Changing an antibody against a NIPSNAP domain-containing protein from Aquiluna

Target sequence: MRTFQLRRYDIAEGKMPEFTAWLDQTLIPVRKQFGFQIEFRLIETKANRFIWCVSLPGDEAEFLKVQDAYAASAERAAAFESFPECIESSEIGFVEALDLSK

Starting antibody Fv, with each chain numbered sequentially: VH: EVQLVESGGGLVQPGGSLRLSCAASGFTLSDYAMHWVRQAPGKGLEWVASITRKGVKTYYADSVKGRFTISADTSKNTAYLQMNSLRAEDTAVYYCARDKYVGLYFGPPAYWGQGTLVTVSS VL: DIQMTQSPSSLSASVGDRVTITCRASQSNYSSFAWYQQKPGKAPKLLIYSGILLDSGVPSRFSGSRSGTDFTLTISSLQPEDFATYYCQQSSNTRMTFGQGTKVEIK

The predicted pose of the binder on its target:
């Protein structure tokens, strides 16, 4: 069983390249260190919106405990030292993955 | 040790102004989102304003928008609430609060000061 | 817009009772939902965050649970020091909202 979390960000005009570079080079390695799997990353170009999904093994309570350890970590805090400060709004929620292969 | 100490409250006439200060110690204030939350006598908690890390954005409750301004001075490790055009309904204890973790924008507010009383009365 | 409906507005209970306080949110946002305790003359104290996680130093008799947009704070065995007002809280991208509060009185 895996728990999936969809993350949707409105990015400041002109900041998408900086954001994606920071995310890929700096934050995603920290997420992977905590066991997060990156399911996909998408840019909704017309809305200047970044959409991505992360997952962890286990149920929602287990996800929240690992996410809390990640949120408290020195590694995450260090990654945010170079954050381009470009997220204008976010919408984050748990989602259910559908099995398209069956 | 994380500490927040509010100051600057007092008695003021309607239409007057006050500036509240929130002196932070034990952490770098600009790394966190900071909030002002108020509580009128005998009433519940009401969010007033927030400033995101590095001061990039500010947000206000509709009841104070245009009259109040949240800011921060990194050299003094202090957040401020400038309150103008005060009304009787602004009478409250004002708390400052810091988010739990670096990089969060809106909560949870985990560290709170003891509050400072603002009384708006003729 | 987040709308919060907290109930009950007050309750009286005896030491040892199980107490349940409910908060309904207009949106489900797991990461922004919290419970606070406030004693007279004191600042609010964070009890539960992310709907279910206990903050450091909070007694284990406190618990949070979630079902859809309904969030519940439970005190499994009420103690005299639990006399306080309790608030739920949720945030959107641009604003923060508290419930109206529930005053818990100890008989």
């Amino acid at each position: 069983m895996r728990t999936f979390q969809l993350r949707r960000y409105d990015i400041a005009e002109g900041k998408m390249p900086e954001f994606t570079a920071w995310l890929d080079q700096t934050l995603i390695p920290v997420r992977k260190q905590f066991g997060f799997q990156i399911e996909f990353r998408l840019i909704e170009t017309k809305a200047n919106r970044f959409i991505w999904c992360v997952s962890l093994p286990g149920d929602e309570a287990e996800f929240l405990k690992v996410q809390d350890a990640y949120a408290a970590s020195a590694e995450r805090a260090a990654a945010f030292e170079s954050f381009p400060e470009c997220i204008e709004s976010s919408e984050i929620g748990f989602v259910e993955a559908l099995d398209l292969s069956k | 040790e994380v500490q927040l100490v509010e100051s600057g409250g007092g008695l003021v006439q309607p239409g007057g102004s006050l500036r509240l200060s929130c002196a932070a110690s034990g952490f770098t204030l600009s790394d966190y989102a900071m909030h002002w939350v108020r509580q009128a006598p005998g009433k519940g908690l009401e969010w007033v304003a927030s400033i995101t890390r590095k001061g990039v954005k500010t947000y206000y409750a509709d009841s104070v928008k245009g009259r109040f301004t949240i800011s921060a001075d990194t050299s003094k490790n202090t957040a401020y609430l400038q309150m103008n055009s005060l009304r009787a309904e602004d009478t409250a204890v004002y708390y400052c609060a810091r988010d739990k973790y670096v990089g969060l924008y809106f909560g949870p507010p985990a560290y709170w000061g003891q509050g400072t009383l603002v009384t708006v009365s003729s | 817009d987040i709308q919060m409906t907290q109930s009950p507005s007050s309750l009286s209970a005896s030491v040892g009772d199980r107490v349940t306080i409910t908060c309904r949110a207009s949106q489900s946002n797991y990461s922004s939902f919290a419970w606070y305790q406030q004693k007279p003359g004191k600042a609010p104290k964070l009890l539960i965050y992310s709907g279910i996680l206990l903050d450091s130093g909070v007694p284990s008799r406190f618990s949070g649970s979630r079902s859809g947009t309904d969030f519940t704070l439970t005190i499994s065995s009420l103690q005299p020091e639990d006399f306080a007002t309790y608030y739920c809280q949720q945030s959107s991208n641009t604003r923060m909202t508290f419930g109206q509060g529930t005053k818990v009185e100890i008989k």

All structures here are computer models, and the binding outcomes are predicted from them rather than measured.

Design 1 combines heavy-chain K54R with light-chain Y49E and I52F. Heavy-chain K54 rests against target E85, while light-chain Y49 hydrogen-bonds to target D68 and I52 touches A61 and L64 of the same helix. How does it compare with the start?

Prediction: The modelled interaction gets much weaker, so the start remains the running best. Heavy-chain R54 forms a salt bridge with E85, and light-chain F52 adds target K65. However, light-chain E49 puts a negative charge beside D68, which also loses heavy-chain Y101. Repulsion probably contributes.

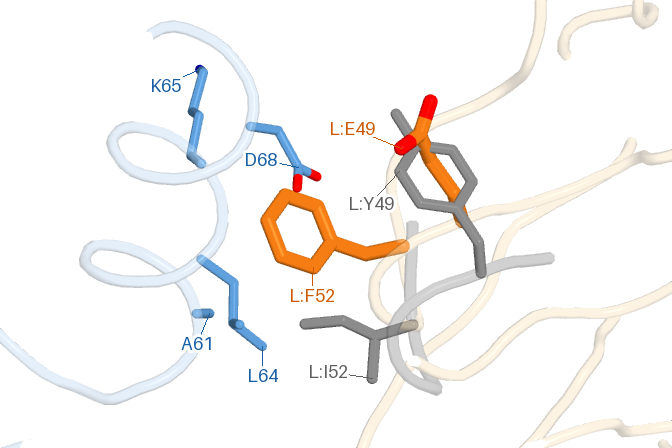
Light-chain I52F and Y49E near target A61, L64, K65 and D68, with old side chains gray, new ones orange and target residues blue. Each close-up shows one of several predicted models, with close polar atoms joined by dashes; some don't hold up in repeat predictions, and the text doesn't count them.

Design 2 makes heavy-chain V102D and light-chain I52R and L53E. The backbone of heavy-chain V102 hydrogen-bonds to target R76, and the two light-chain residues cover target A61, L64 and D68. What do three new charges do?

Prediction: It is predicted to bind far worse and is dropped. The model finds no reliable placement for the antibody, so new contacts cannot be read. Charged groups plausibly suit the nonpolar A61 and L64 poorly.

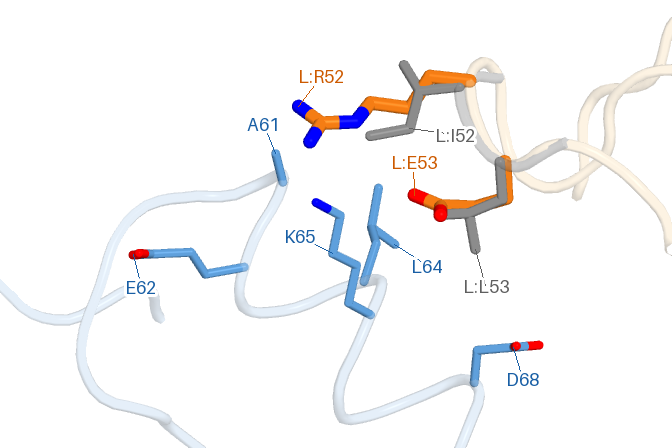
Light-chain L53E and I52R, overlaid on the earlier pose, near target A61, L64, K65 and D68.

Design 3 pairs heavy-chain G103D with light-chain L53F. The glycine only grazes target R76 and F80, and the leucine lies against target L64 and D68. What happens with larger residues?

Prediction: Modelled binding is again much weaker, and the start stays. The pose is too uncertain to interpret, though either crowding or the loss of glycine's flexibility could be responsible.

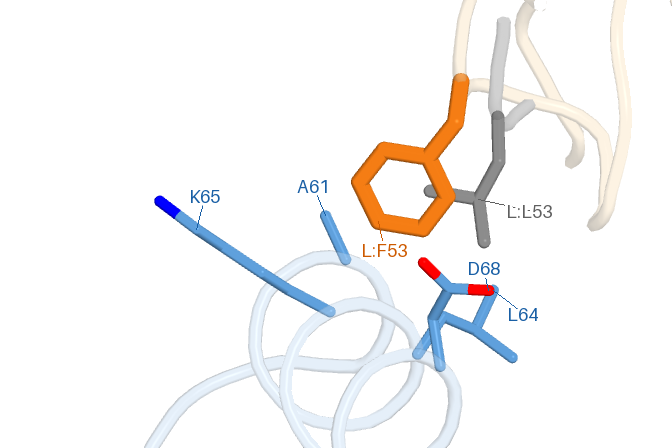
Light-chain L53F near target A61, L64, K65 and D68.

Design 4 removes two hydroxyls through light-chain Y30F and Y49F. Y30 lies along target strand residues I92, G93 and F94, and Y49 hydrogen-bonds to target D68. Do the hydroxyls matter?

Prediction: The modelled interaction is about the same, and neither change is kept. Light-chain F30 has no lasting contact, while F49 still leans on D68. Light-chain R66 loses its salt bridge to target E60, and heavy-chain V102 gains target A77. Both hydroxyls appear dispensable.

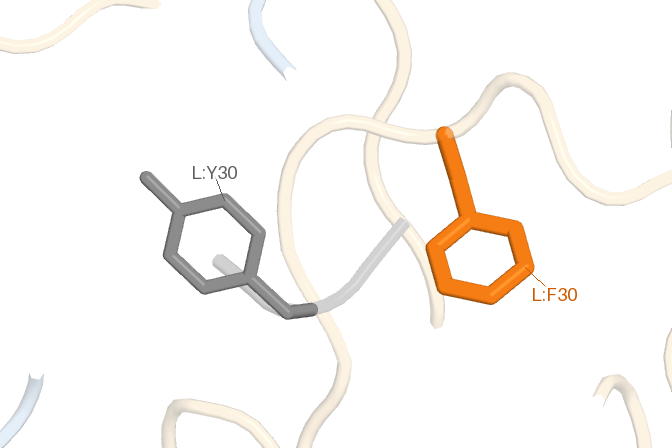
Light-chain Y30F, with the old binder overlaid on the new pose and no target residue close enough to draw.

Design 5 makes heavy-chain D31K, V102P and Y105F. D31 has no regular partner, V102 bonds to target R76 through its backbone, and Y105 touches target I87. How does this set fare?

Prediction: It is predicted to bind better and becomes the running best, carrying all three changes forward. Heavy-chain F105 settles against target Y9, S90 and I92, P102 keeps the backbone bond, and K31 still lacks a steady partner. Heavy-chain K54 and K57 gain salt bridges to target E85 and E88. Phenylalanine may fit this largely nonpolar strand surface better, and proline may stiffen the loop, but their effects cannot be separated.

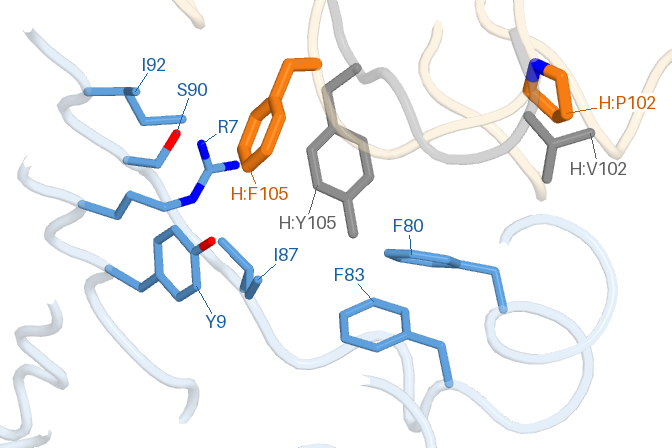
Heavy-chain Y105F and V102P near target Y9, F80, I87, S90 and I92.

Design 6 tries heavy-chain Y101H and light-chain I52Y. Y101 hydrogen-bonds to target D68 and covers D68, A71 and A72, while I52 meets target A61 and L64. What follows?

Prediction: The modelled interaction weakens, and design 5 stays. Heavy-chain H101 keeps the hydrogen bond and both alanines but no longer packs against D68. Light-chain Y52 adds a hydrogen bond to target E60. The smaller histidine ring may cover the helix less well, or the tyrosine may be too bulky.

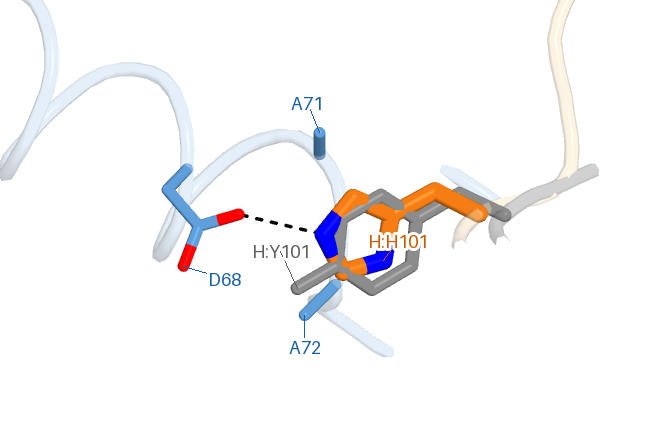
Heavy-chain Y101H near target D68, A71 and A72.

Design 7 joins heavy-chain L104Y to light-chain L53E. L104 sits against target F80 and F83, and L53 against target L64 and D68. Is the exchange favorable?

Prediction: Predicted binding is far worse, so it is set aside. Heavy-chain Y104 keeps both phenylalanines, reaches target E85 and bonds to the backbone of I87. Light-chain E53 moves to target K65, the pose shifts, and heavy-chain R53 and K54 lose their salt bridges to E85. The new contacts seem to come at the cost of the original fit.

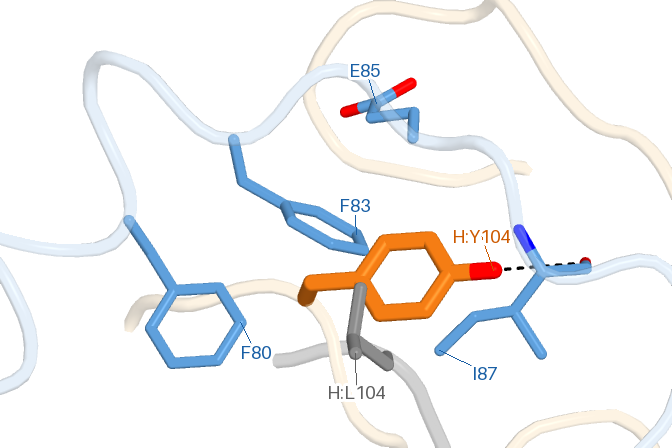
Heavy-chain L104Y near target F80, F83, E85 and I87.

Design 8 makes heavy-chain K57Q and light-chain S50A. K57 forms a salt bridge with target E88, and S50 just brushes target L64. How much does that charge count?

Prediction: Modelled binding is essentially unchanged, and design 5 remains. Heavy-chain Q57 touches target C86 and I87 and bonds to the I87 backbone, which may offset the lost bridge. Light-chain A50 stays marginal.

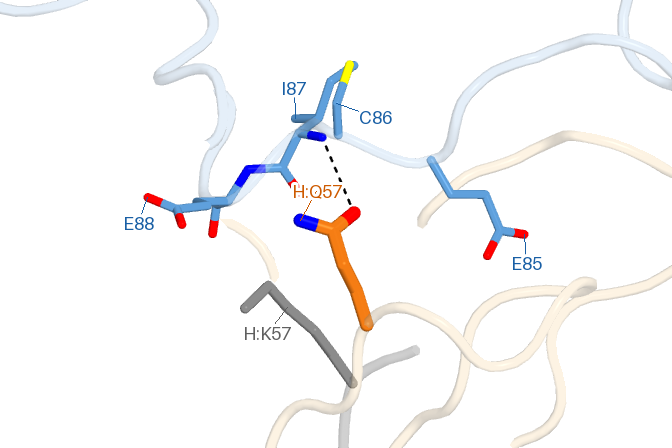
Heavy-chain K57Q near target E85, C86, I87 and E88.

Design 9 combines heavy-chain K54I and V56L with light-chain Y49S. Both heavy-chain residues touch target E85, K54 through a salt bridge, and Y49 engages target D68. What is the result?

Prediction: It is predicted to bind worse and is not kept. Heavy-chain L56 still meets E85, but heavy-chain I54 and light-chain S49 lose hold of the target. Since phenylalanine was tolerated at light-chain 49, the missing ring is a likely cost, along with the lost charge pair.

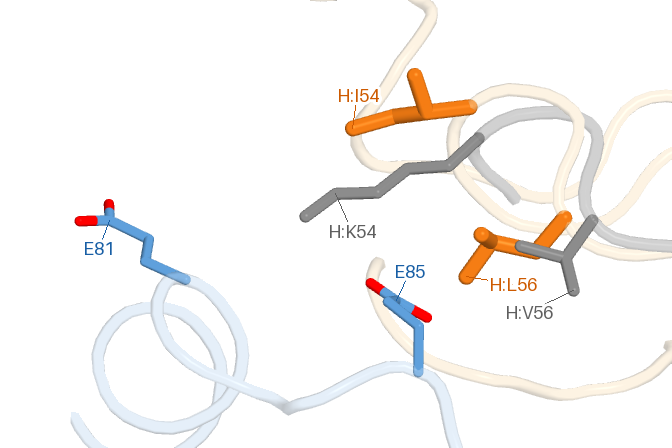
Heavy-chain K54I and V56L near target E81 and E85.

Design 10 makes heavy-chain K31R and Y101F and light-chain N93S. K31 has no steady contact, Y101 hydrogen-bonds to target D68, and N93 bonds to the backbone of target S90. Which way does it go?

Prediction: The modelled interaction becomes much weaker, leaving design 5 in place. Heavy-chain R31 gains a salt bridge to target E81, and light-chain S93 preserves the backbone bond. Heavy-chain F101 keeps target A71 and A72 but loses D68, making its missing hydroxyl the likeliest cause.

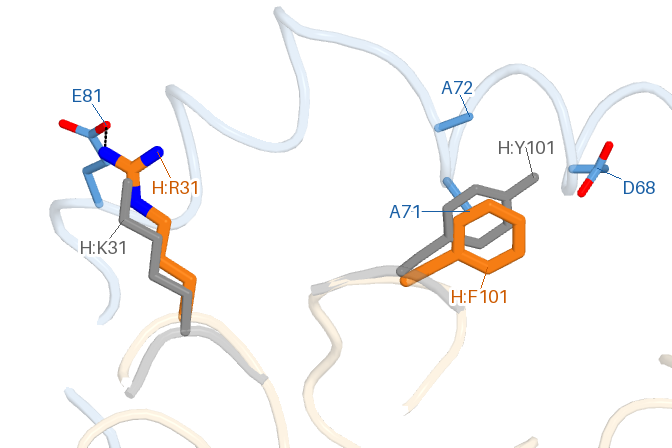
Heavy-chain Y101F and K31R near target D68, A71, A72 and E81.

Design 11 pairs heavy-chain L104V with light-chain L53N. The first leucine touches target F80 and F83, the second target L64 and D68. What comes of replacing both?

Prediction: It is discarded, with far worse predicted binding. Heavy-chain V104 retains only F83, and light-chain N53 merely skims the helix. Lost nonpolar contact at either site could explain this.

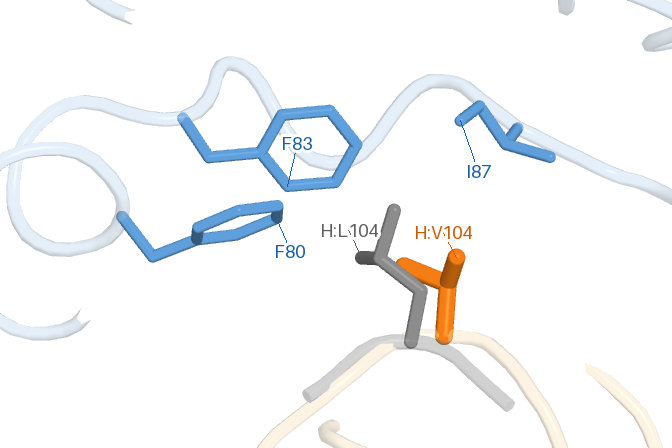
Heavy-chain L104V near target F80, F83 and I87.

Design 12 makes heavy-chain K31R and K54H and light-chain L53H. K31 is unpaired, K54 pairs with target E85, and L53 rests on target L64 and D68. How does the complex respond?

Prediction: The modelled interaction weakens sharply, and design 5 holds. Heavy-chain R31 hardly reaches target E81, H54 disengages, and light-chain H53 moves to target A72. The pose shifts and heavy-chain Y101 loses D68 and A71, suggesting a disturbed hold on the helix.

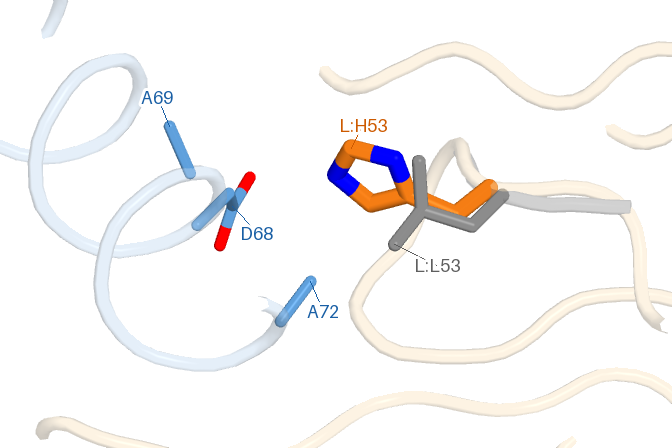
Light-chain L53H near target D68, A69 and A72, with the old binder overlaid on the new pose.

Design 13 tries heavy-chain P102L and light-chain L53G. P102 bonds to target R76 through its backbone, and L53 covers target L64 and D68. What is the net effect?

Prediction: This design is predicted to bind much worse and is also dropped. Heavy-chain L102 keeps the bond and adds target A77, but light-chain G53 has no steady contact. The pose moves, and heavy-chain Y101 again loses D68. The light-chain leucine may help keep the helix seated.

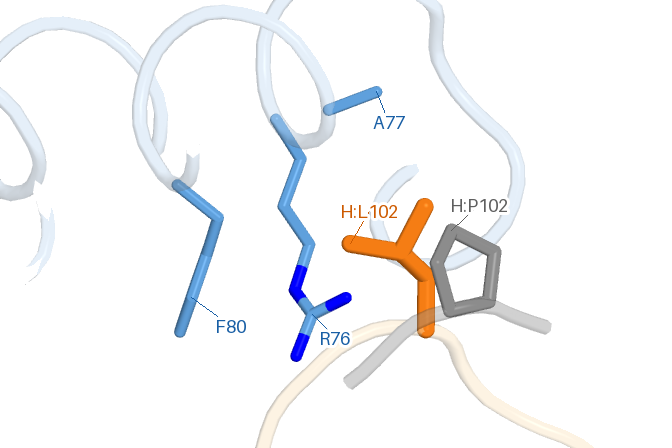
Heavy-chain P102L near target R76, A77 and F80.

Design 14 combines heavy-chain L104P with light-chain S31Y. L104 touches target F80 and F83, and S31 only grazes target L64 and Q67. How do the two rings fare?

Prediction: The modelled interaction gets stronger, making this the running best with both changes kept. Heavy-chain P104 holds both phenylalanines, and light-chain Y31 reaches target I92, although light-chain N93 loses its bond to target S90. Proline may steady the loop without tyrosine's bulk or valine's loss of F80, though Y31 could equally supply the gain.

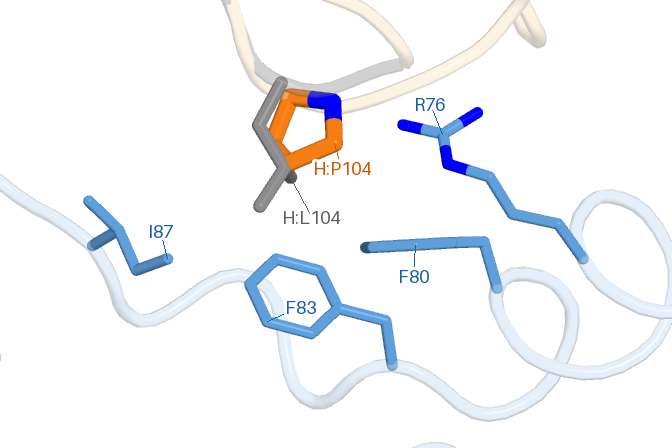
Heavy-chain L104P near target R76, F80, F83 and I87.

Design 15 makes heavy-chain K57Y and light-chain D55Q and S92Y. K57 has its salt bridge to target E88, while the light-chain residues have no regular contact. What happens?

Prediction: With better predicted binding, it takes over as the running best, and all three changes carry forward. Heavy-chain Y57 lies across target C86, I87 and E88. Light-chain Y92 touches and hydrogen-bonds to target E91, while Q55 stays uninvolved. Heavy-chain Y59 gains a bond to the E88 backbone, and light-chain T94 meets target S89. Broader coverage of this strand probably helps.

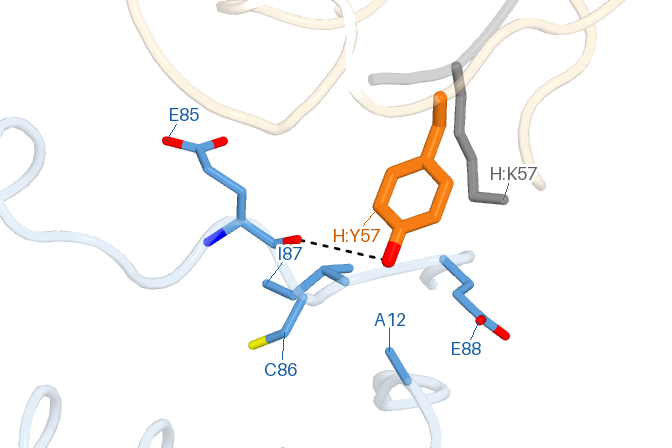
Heavy-chain K57Y near target E85, C86, I87 and E88.

Design 16 tries heavy-chain K100H and F105M with light-chain S50I. K100 and S50 lightly brush target D68 and L64 respectively, while F105 contacts target Y9, I87, S90 and I92. How does it compare?

Prediction: Modelled binding gets weaker, so design 15 stays. Heavy-chain H100 remains marginal and light-chain I50 gains L64, but heavy-chain M105 keeps only Y9 and I92. A flexible chain likely fills this site less well than a flat ring.

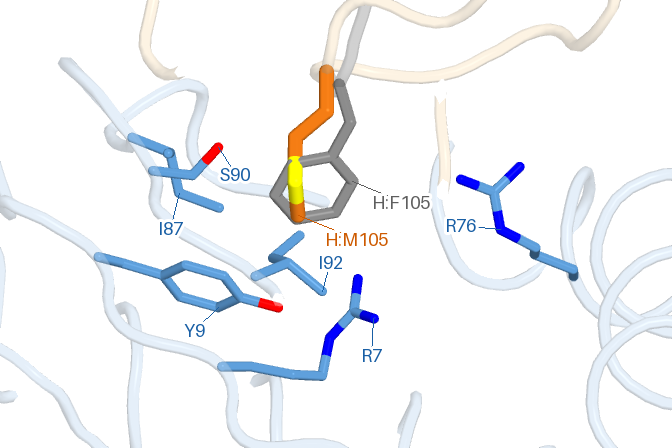
Heavy-chain F105M near target Y9, I87, S90 and I92.

Design 17 makes heavy-chain Y57N and light-chain N29I and M96L. Y57 spans target C86 to E88, N29 grazes target I92 and G93, and M96 has no steady partner. What is the effect?

Prediction: The modelled interaction stays about level, and the changes are not adopted. Heavy-chain N57 scarcely reaches I87, and neither new light-chain residue engages. Light-chain Y30 gains I92 and G93, and Y31 bonds to target E60. These contacts may compensate, or the ring at heavy-chain 57 may matter little.

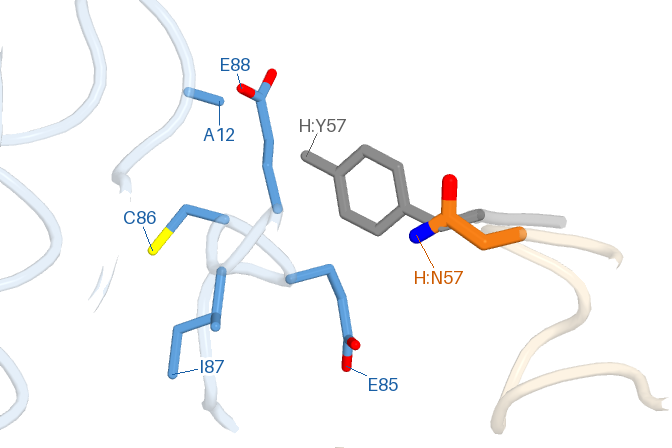
Heavy-chain Y57N near target C86, I87 and E88.

Design 15 is the overall best and is predicted to bind far better than the start. It carries heavy-chain D31K, K57Y, V102P, L104P and Y105F, and light-chain S31Y, D55Q and S92Y. In its final model, heavy-chain K31 also forms a salt bridge with target E81.

Final sequence: VH: EVQLVESGGGLVQPGGSLRLSCAASGFTLSKYAMHWVRQAPGKGLEWVASITRKGVYTYYADSVKGRFTISADTSKNTAYLQMNSLRAEDTAVYYCARDKYPGPFFGPPAYWGQGTLVTVSS VL: DIQMTQSPSSLSASVGDRVTITCRASQSNYYSFAWYQQKPGKAPKLLIYSGILLQSGVPSRFSGSRSGTDFTLTISSLQPEDFATYYCQQSYNTRMTFGQGTKVEIK

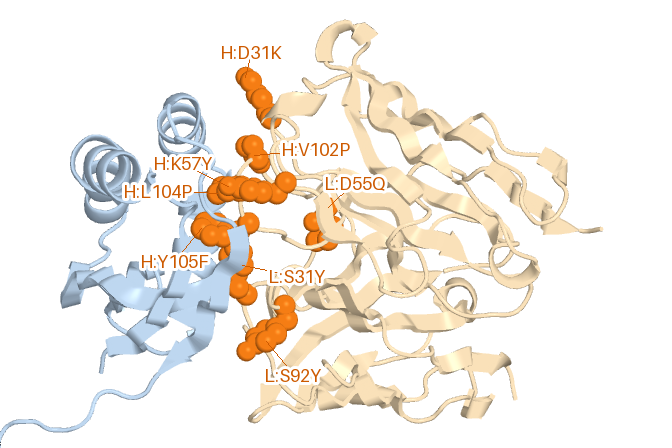
The final complex, with the target pale blue, the binder pale orange and side chains that differ from the start as orange spheres.

Because every design changes several residues, the preferences at single positions are inferences. Around target D68, the predictions favor tyrosine at heavy-chain 101, an aromatic ring at light-chain 49 and leucine at light-chain 53. Every design that replaces this leucine is predicted to bind far worse. Isoleucine at light-chain 52 suits the neighboring target A61 and L64.

They also favor prolines at heavy-chain 102 and 104, beside target R76, F80 and F83, and phenylalanine at heavy-chain 105 against target Y9, I87, S90 and I92. Heavy-chain R53 and K54 supply positive charge for target E85, and tyrosine at light-chain 92 suits target E91. Heavy-chain 57 tolerates varied side chains. The predictions argue against placing an acid beside target D68, stripping nonpolar cover from its helix, or trading established contacts for new ones that shift the pose.